# Fitting a helical minibinder to a carboxypeptidase regulatory-like domain

This site asks a binder to cover exposed aromatic and aliphatic side chains while accommodating the glutamines and glutamates among them. Burying the nonpolar groups generally pays, but a polar group stripped of water needs a new partner. The target is a carboxypeptidase regulatory-like domain-containing protein from Pirellulaceae, and the binder is a 78-residue miniprotein of three helices.

Target sequence: MRLPVQTALSLAFATVFICLTGCSGETMVPVTGVVTLDGKPVSGLEVNFEPTGDVADRATATGYTQEDGSFSLVYPGYKQGAPVGEYIVRIAGAESLDDGTKVRVPAKYNTESELKETVTSSDKEFTFDLESK

Starting binder: SQKERKHMLNFMINESKKLIKYYSKPEYKNNPLVIKLKKNARELIKELKKAKKGEISEEELEKYMEKFEKILELVLLQ

Folding the sequences together gives this model.
Amino acid sequence: MRLPVQTALSLAFATVFICLTGCSGETMVPVTGVVTLDGKPVSGLEVNFEPTGDVADRATATGYTQEDGSFSLVYPGYKQGAPVGEYIVRIAGAESLDDGTKVRVPAKYNTESELKETVTSSDKEFTFDLESK
Amino acid sequence: SQKERKHMLNFMINESKKLIKYYSKPEYKNNPLVIKLKKNARELIKELKKAKKGEISEEELEKYMEKFEKILELVLLQ
């Protein structure tokens, strides 16, 4: 899986310009969660909520796990959260710039993800208990 | 809140790391704009990691977001 900043950058800029066409009609909620891998928190994982269905004017919301495994989604335009709706969740591994240490996440949670989540005003906190196998 | 502000700092740290990784490919080795981009991204990461250890005001967060956006502008010039 490629994680080019240009893709993330394009979504951020395109959403800022497109927001004028769709932002007033969508309900945004704060979205948080926790990711563990084999029962342990992992820092620096990229959590992407990719919209599914008929939501062509919506962008992916992205968060990164902290040391306790927690994340909060950021929407293009630096808004906290994501619109209410349905998502495929993809979780990408991390690599440390300091020593090159990598944390790998299996493809079944990333490129081949079947993780489906629905964000509502009440269902906005998500737990992902991943297994390295 | 401090929790939300720290998550935003963490977001910028990780986005800046992705920039550095992408632009560490050999084809960018001698590109002066990329050299500047990577230097500024590394400096920003250091600042954000220090800020994350303490309390951060909304004004300080906006200042860091502006620095991050300037780095993204260098990406667009590529």

All structures and binding outcomes here are computational predictions, not measurements.

At the start, binder helix 1 lies across the target's strands. Its F11 rests on target T62, Y64 and V74, its H7 hydrogen-bonds to target Q66, and its K18 and K21 form salt bridges with target E46 and E95, respectively. From helix 3, M65, F68 and E69 gather around target Y78.

Each candidate is made from, and compared with, the best design so far, called the reference. All mutations are in the binder.

## K18V and K21H

K18V with K21H appears severely detrimental to predicted binding. Both helix 1 lysines reach target carboxylates, E46 and E95, whereas valine is uncharged and histidine mostly so. The candidate cannot be placed reliably on the target, so lost charge pairing is only an inference, and the blame cannot be divided.

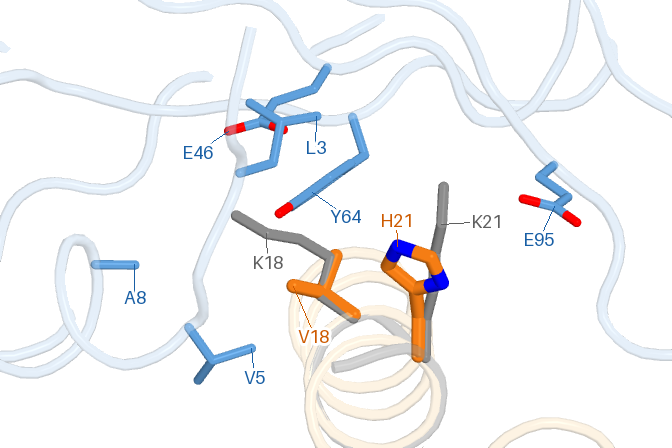
K18V and K21H laid onto the reference pose near target E46, Y64 and E95, with old side chains gray, new ones orange and target residues blue. Only one of the repeated predictions is pictured each time, with dashes for its possible hydrogen bonds; the description keeps to bonds found in a majority of the models.

## H7R, K52L, L72K and L76R

According to the prediction, the H7R, K52L, L72K, L76R candidate binds far worse than the reference. Binder R7 hydrogen-bonds to target S72 but gives up the histidine's bond to Q66 and the surrounding packing. On helix 2, L52 loses the lysine's links to target Q66 and E67, while K72 and R76 on helix 3 offer little contact. Stripping the partners from target Q66 is a plausible cost.

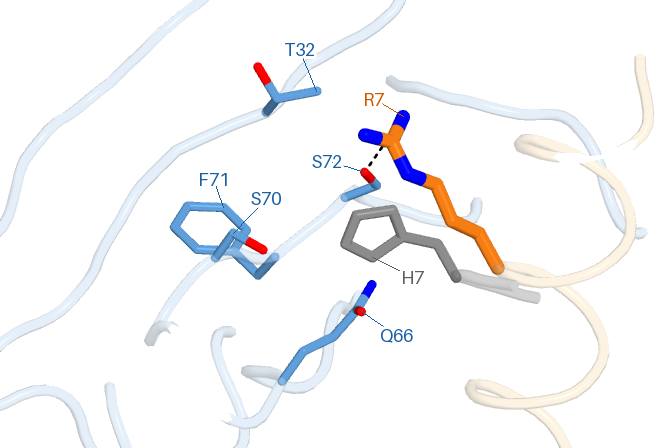
H7R beside target Q66, S70, F71 and S72.

## H7N, N14H, I20V and M65I

With H7N, N14H, I20V and M65I, the binder's predicted hold is tighter, and this candidate becomes the reference. In a shifted pose, binder N7 trades the bond to target Q66 for hydrogen bonds to the S72 backbone and Q80. Binder H14 still leans on target Y64, and I65 on target Y78, while the shorter V20 lets go of target L97. A compact amide that both donates and accepts hydrogen bonds is an attractive explanation, though its effect is not isolated.

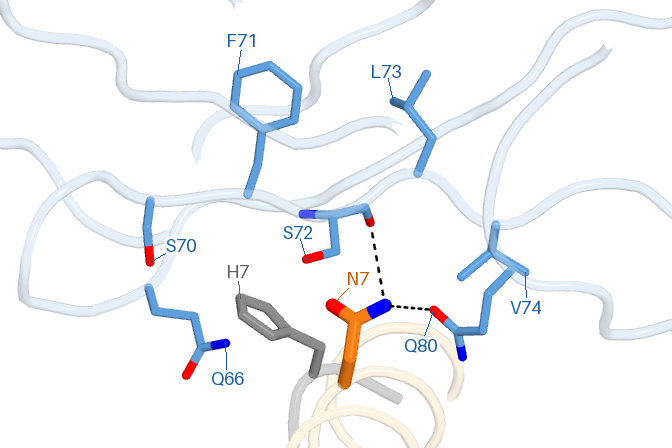
H7N among target Q66, S72, V74 and Q80.

## V20I and E69D

The V20I, E69D candidate is one to drop, as it is predicted to bind worse. Restoring isoleucine at binder position 20 does not restore its contact with target L97. The shorter D69 loses the glutamate's hydrogen bond and packing with target Y78, and as the binder moves, its N7 loses target Q80. New contacts elsewhere with target L97 and Y78 apparently fail to compensate.

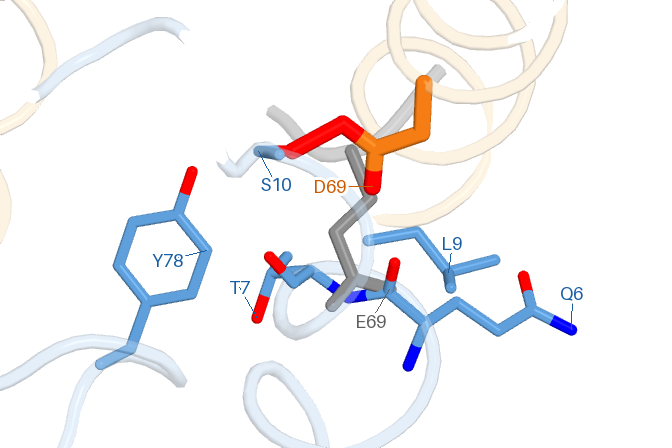
E69D with target Q6, T7 and Y78.

## N7Q and M8I

N7Q with M8I appears strongly detrimental to computed binding. Binder Q7, just a methylene longer, lies against target Q66, F71 and S72 without the asparagine's hydrogen bonds. Next door, the branched I8 touches target Q80 instead of V74 and Y78, which the flexible methionine covers. Both mutations preserve chemical class, which suggests that reach and shape matter here.

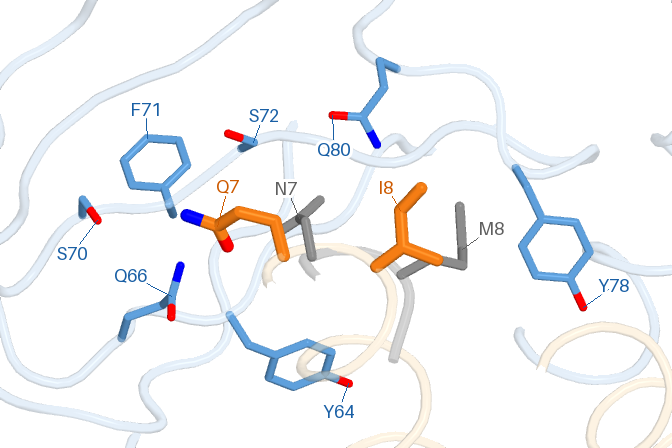
N7Q and M8I near target Q66, F71, S72, Y78 and Q80.

## H14N, Y22E, V34A and E69D

The prediction has the H14N, Y22E, V34A, E69D candidate binding far worse than the reference. Binder N14 still meets target Y64, and position 34 stays outside the interface, but E22 loses the tyrosine's contact with target P4. In the altered pose, binder I65, F68 and D69 all leave target Y78. Uncovering that ring probably hurts, although which mutation drives the movement is unclear.

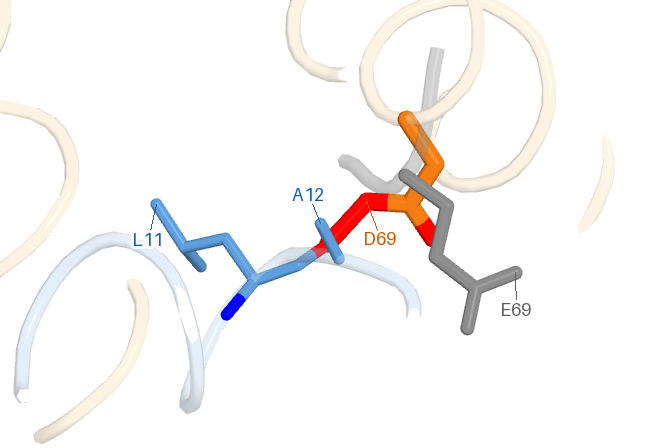
E69D near target L11 and A12, with the old binder laid onto the new pose.

## N7L, Y22G, L77M and Q78Y

The mutations are N7L, Y22G, L77M and Q78Y, and the modelled hold is much looser. No dependable pose emerges. Leucine cannot reproduce the side-chain hydrogen bonds of binder N7, and glycine both removes the ring that meets target P4 and tends to destabilize a helix. These are likelier culprits than the terminal mutations, whose positions have no lasting target contact in the reference.

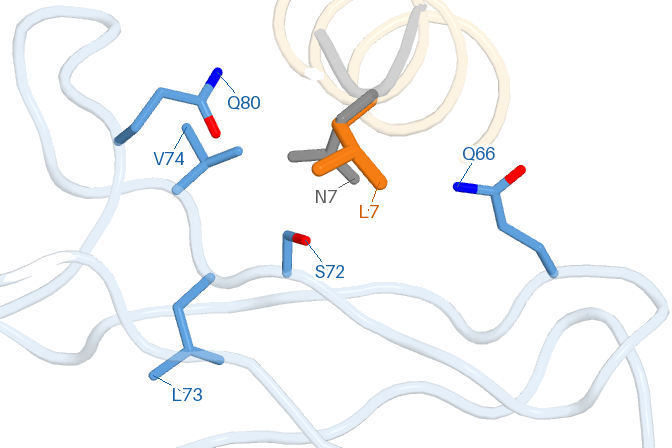
N7L laid onto the reference pose beside target Q66, S72 and Q80.

## N7E and V75Y

The N7E, V75Y candidate is discarded, with far worse predicted binding. Its placement is too uncertain to read contacts from. Glutamate brings a charge and no hydrogen-bond donor to the spot between target S72 and Q80, which may be the trouble. The bulkier Y75, replacing a helix 3 valine that only grazes target L3, could also contribute.

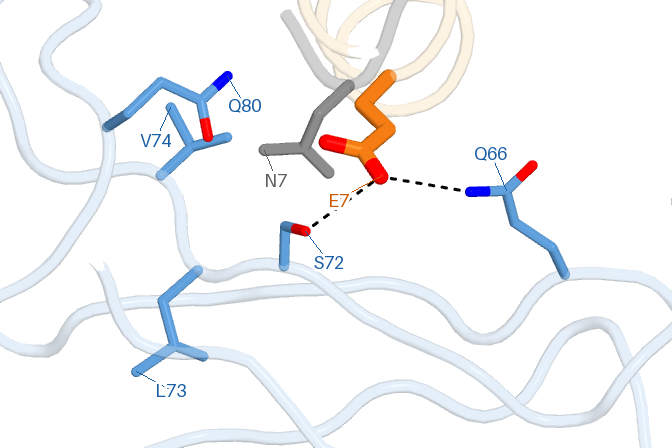
N7E with target Q66, S72, V74 and Q80.

## H14F, V34A, E69D and L76A

Together, H14F, V34A, E69D and L76A appear inconsequential for predicted binding, so the reference stands. Binder F14 keeps target Y64 and adds G44, and neither alanine engages the target. Here D69 retains both the hydrogen bond and the packing with target Y78, so aspartate can reach that ring in a suitable pose. Position 14 seems to tolerate another aromatic, though opposing effects could be cancelling.

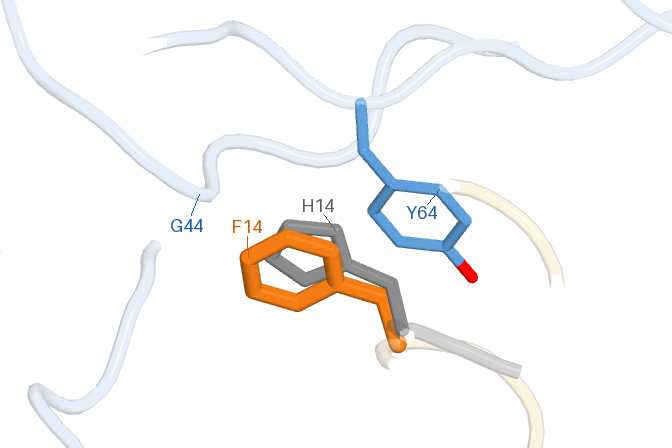
H14F beside target G44 and Y64.

## F11H and I65M

According to the prediction, the F11H, I65M candidate binds less well than the reference. Binder H11 keeps target T62, Y64 and V74 as neighbours, and M65 stays on target Y78, but the pose shifts and binder E4 loses target Q80. The smaller, more polar imidazole may cover this largely nonpolar patch less effectively than phenylalanine. The return to methionine may share the cost.

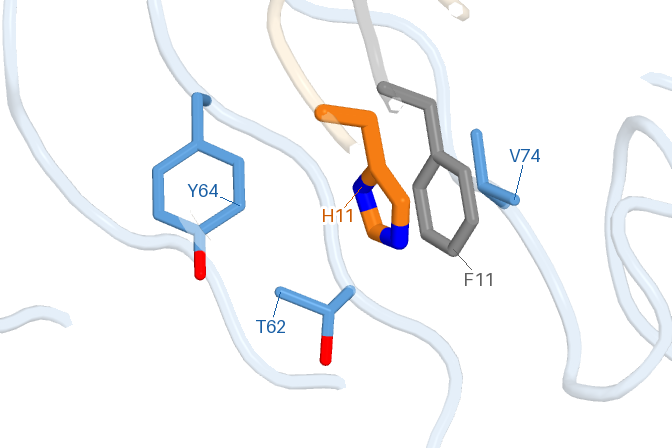
F11H against target T62, Y64 and V74.

## N10S, K52R, E69K and L72Y

With N10S, K52R, E69K and L72Y, the computed hold is looser. Yet binder R52 gains salt bridges with target E67 and D98, and binder Y72 reaches target F13. Against that, S10 swaps a hydrogen bond to the target's Y64 backbone for one to Q66, K69 touches target Y78 without bonding to it, and binder N7 loses target Q80. New peripheral contacts seem a poor exchange for these hydrogen bonds.

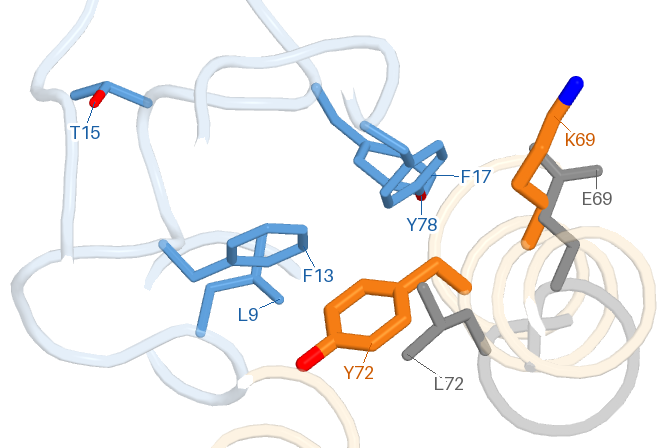
L72Y and E69K near target F13, F17 and Y78.

## H14R and K18H

The H14R, K18H candidate is set aside, being expected to bind far worse. It has no trustworthy pose. In the reference, binder H14 lies on target Y64 and binder K18 pairs with target E46. A short, largely neutral histidine is unlikely to maintain that salt bridge, and an arginine one turn away apparently offers no rescue.

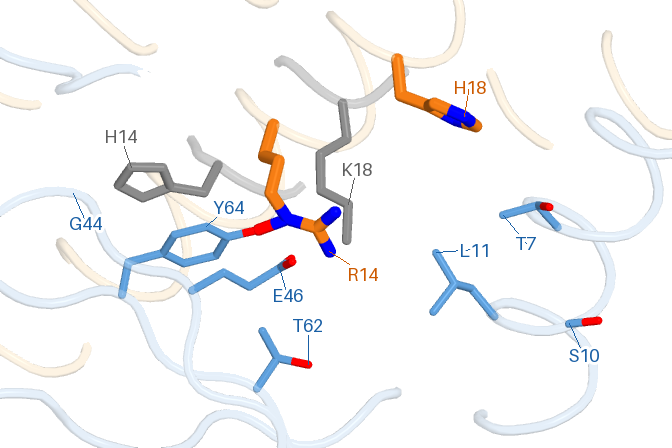
K18H and H14R with target G44, E46, T62 and Y64.

## N7Y and L77H

N7Y with L77H appears detrimental to modelled binding. Binder Y7 hydrogen-bonds to the target backbone at Y64 and S72, while position 77 remains out of contact. However, binder position 7 and E4 both lose target Q80, and binder N10 loses its own bond to the Y64 backbone. The large ring seems to find partners at its neighbours' expense.

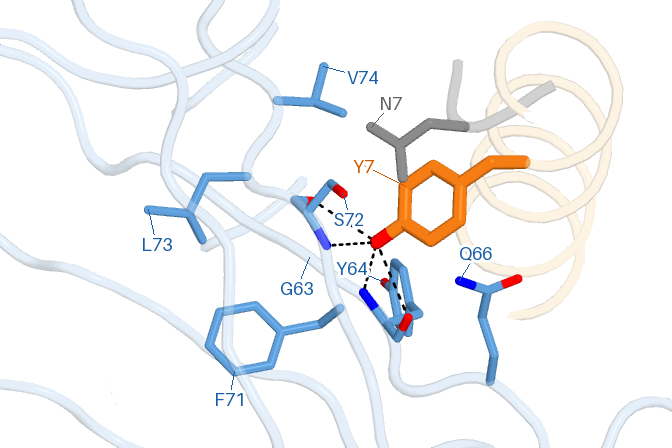
N7Y among target Y64, Q66 and S72.

## N10L, K18M, Y23I and I65M

The N10L, K18M, Y23I, I65M candidate is predicted to bind far worse than the reference. Binder L10 rests on target Y64 and Q66 but cannot make the asparagine's hydrogen bond. M18 has much of lysine's length without its charge, and only brushes target E46 and Y64. Binder position 23 stays clear of the target and M65 keeps target Y78, so the lost polar interactions are the leading suspects.

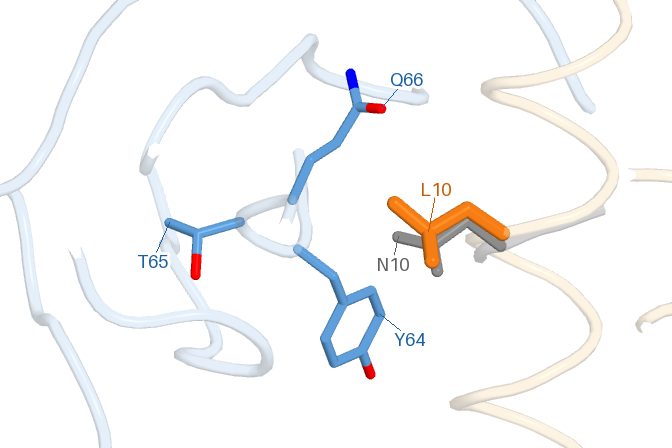
N10L beside target Y64, T65 and Q66.

## K18E, K52Q, L72P and L77F

After K18E, K52Q, L72P and L77F, the predicted hold is much looser. With no convincing pose, the explanation rests on chemistry: E18 would face the like charge of target E46, and P72 would probably disrupt helix 3. Binder positions 52 and 77 have little or no contact to lose.

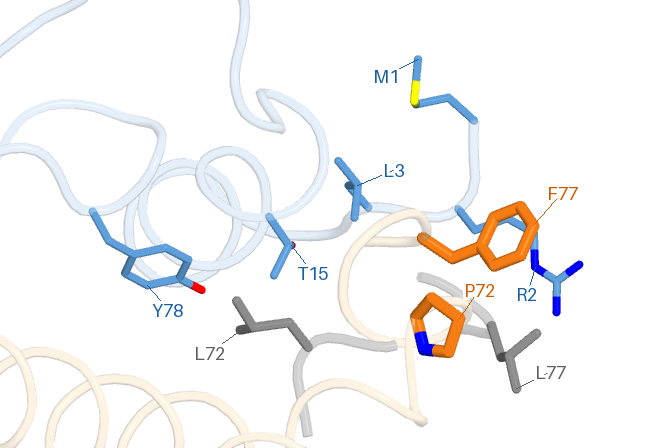
L72P and L77F laid onto the reference pose, with target M1, L3, T15 and Y78.

## K21L and E69D

The K21L, E69D candidate is a keeper: it is predicted to bind better and becomes the reference. Binder L21 replaces the salt bridge to target E95 with packing against E95 and L97. As the pose adjusts, binder V20 also meets target L97, and binder K18 settles on target Y64. D69 preserves the glutamate's interactions with target Y78. Exposed salt bridges often yield little net energy, so leucine packing plausibly explains the gain, but K21L is not tested alone.

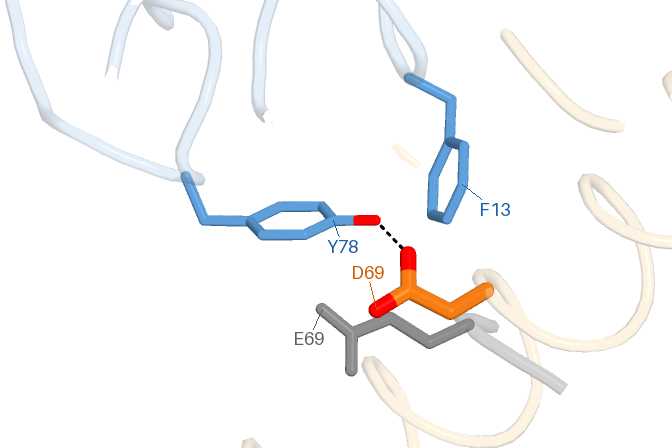
E69D with target F13 and Y78.

## K17Q and K38R

K17Q with K38R appears to make no real difference to predicted binding, and neither is carried forward. Binder Q17 lies against target L97 as the lysine does, suggesting that this contact uses the side chain's methylenes more than its charge. Position 38 on helix 2 stays outside the interface.

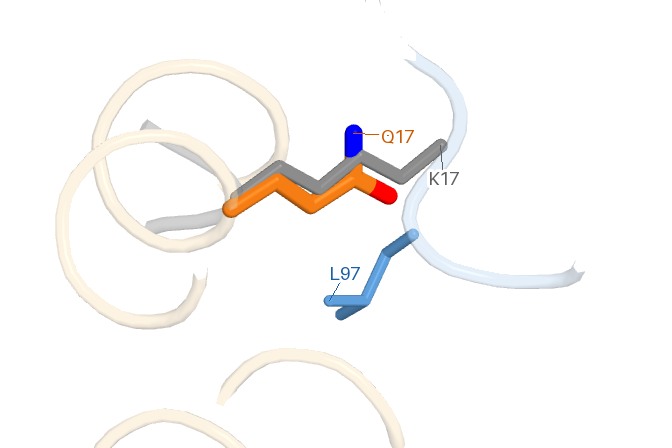
K17Q beside target L97.

## M12L and Y22E

According to the prediction, the M12L, Y22E candidate binds far worse than the reference. Binder L12 gains a contact with target Y78, and E22 gives up only a glancing touch on target P4 and V5. These local changes hardly explain so large a loss. The shifted pose may matter more, since binder E4 loses its hydrogen bond to target Q80, N7 its bond to target S72, and K18 its packing on target Y64.

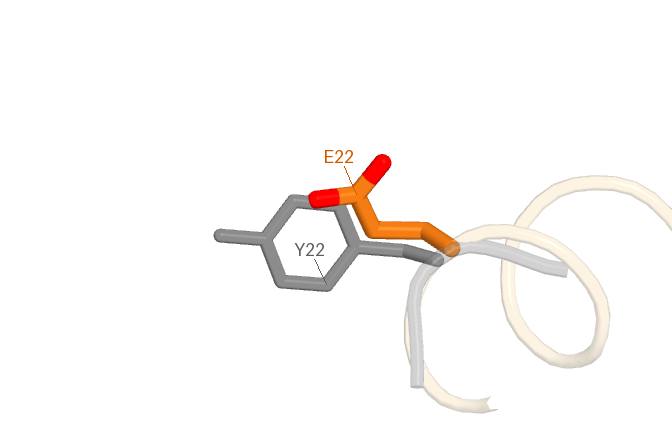
Y22E with the old binder laid onto the new pose and no target residue near enough to draw.

## The design with H7N, N14H, I20V, K21L, M65I and E69D

The best design overall combines H7N, N14H, I20V and M65I with the later K21L and E69D. It is predicted to bind far better than the start, and its interface is modelled with confidence.

Final binder: SQKERKNMLNFMIHESKKLVLYYSKPEYKNNPLVIKLKKNARELIKELKKAKKGEISEEELEKYIEKFDKILELVLLQ

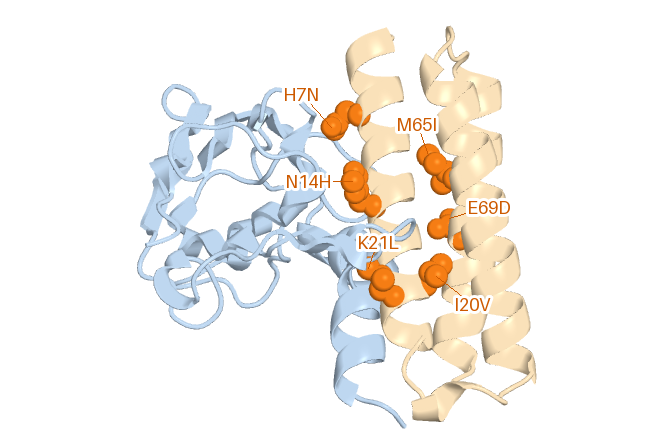
The final complex, with the target pale blue, the binder pale orange and side chains that differ from the start as orange spheres.

## What this target wants from a binder

The predictions favor a first helix with well-placed polar groups on either side of a nonpolar centre. Binder N7 links the target's S72 backbone and Q80, with binder E4 also holding Q80. M8 and F11 cover target T62, Y64, V74 and Y78, and histidine or phenylalanine at position 14 lies on target Y64. K18 pairs with target E46, and every candidate that replaces it fares far worse. Beyond it, aliphatic side chains such as V20 and L21 suit target L97. On helix 3, the predictions favor enclosing target Y78 with I65, F68 and a hydrogen-bonding aspartate or glutamate at position 69.

They disfavor longer or nonpolar side chains at binder position 7, a polar ring at 11, loss of positive charge at 18 and proline within helix 3. Replacing binder Y22 also consistently accompanies large losses, though its sparse contacts do not say why. Because every candidate carries several mutations, these preferences are inferences. The recurring pattern is that added contacts seldom improve predicted binding when they cost the hydrogen bonds to target S72, Y78 or Q80.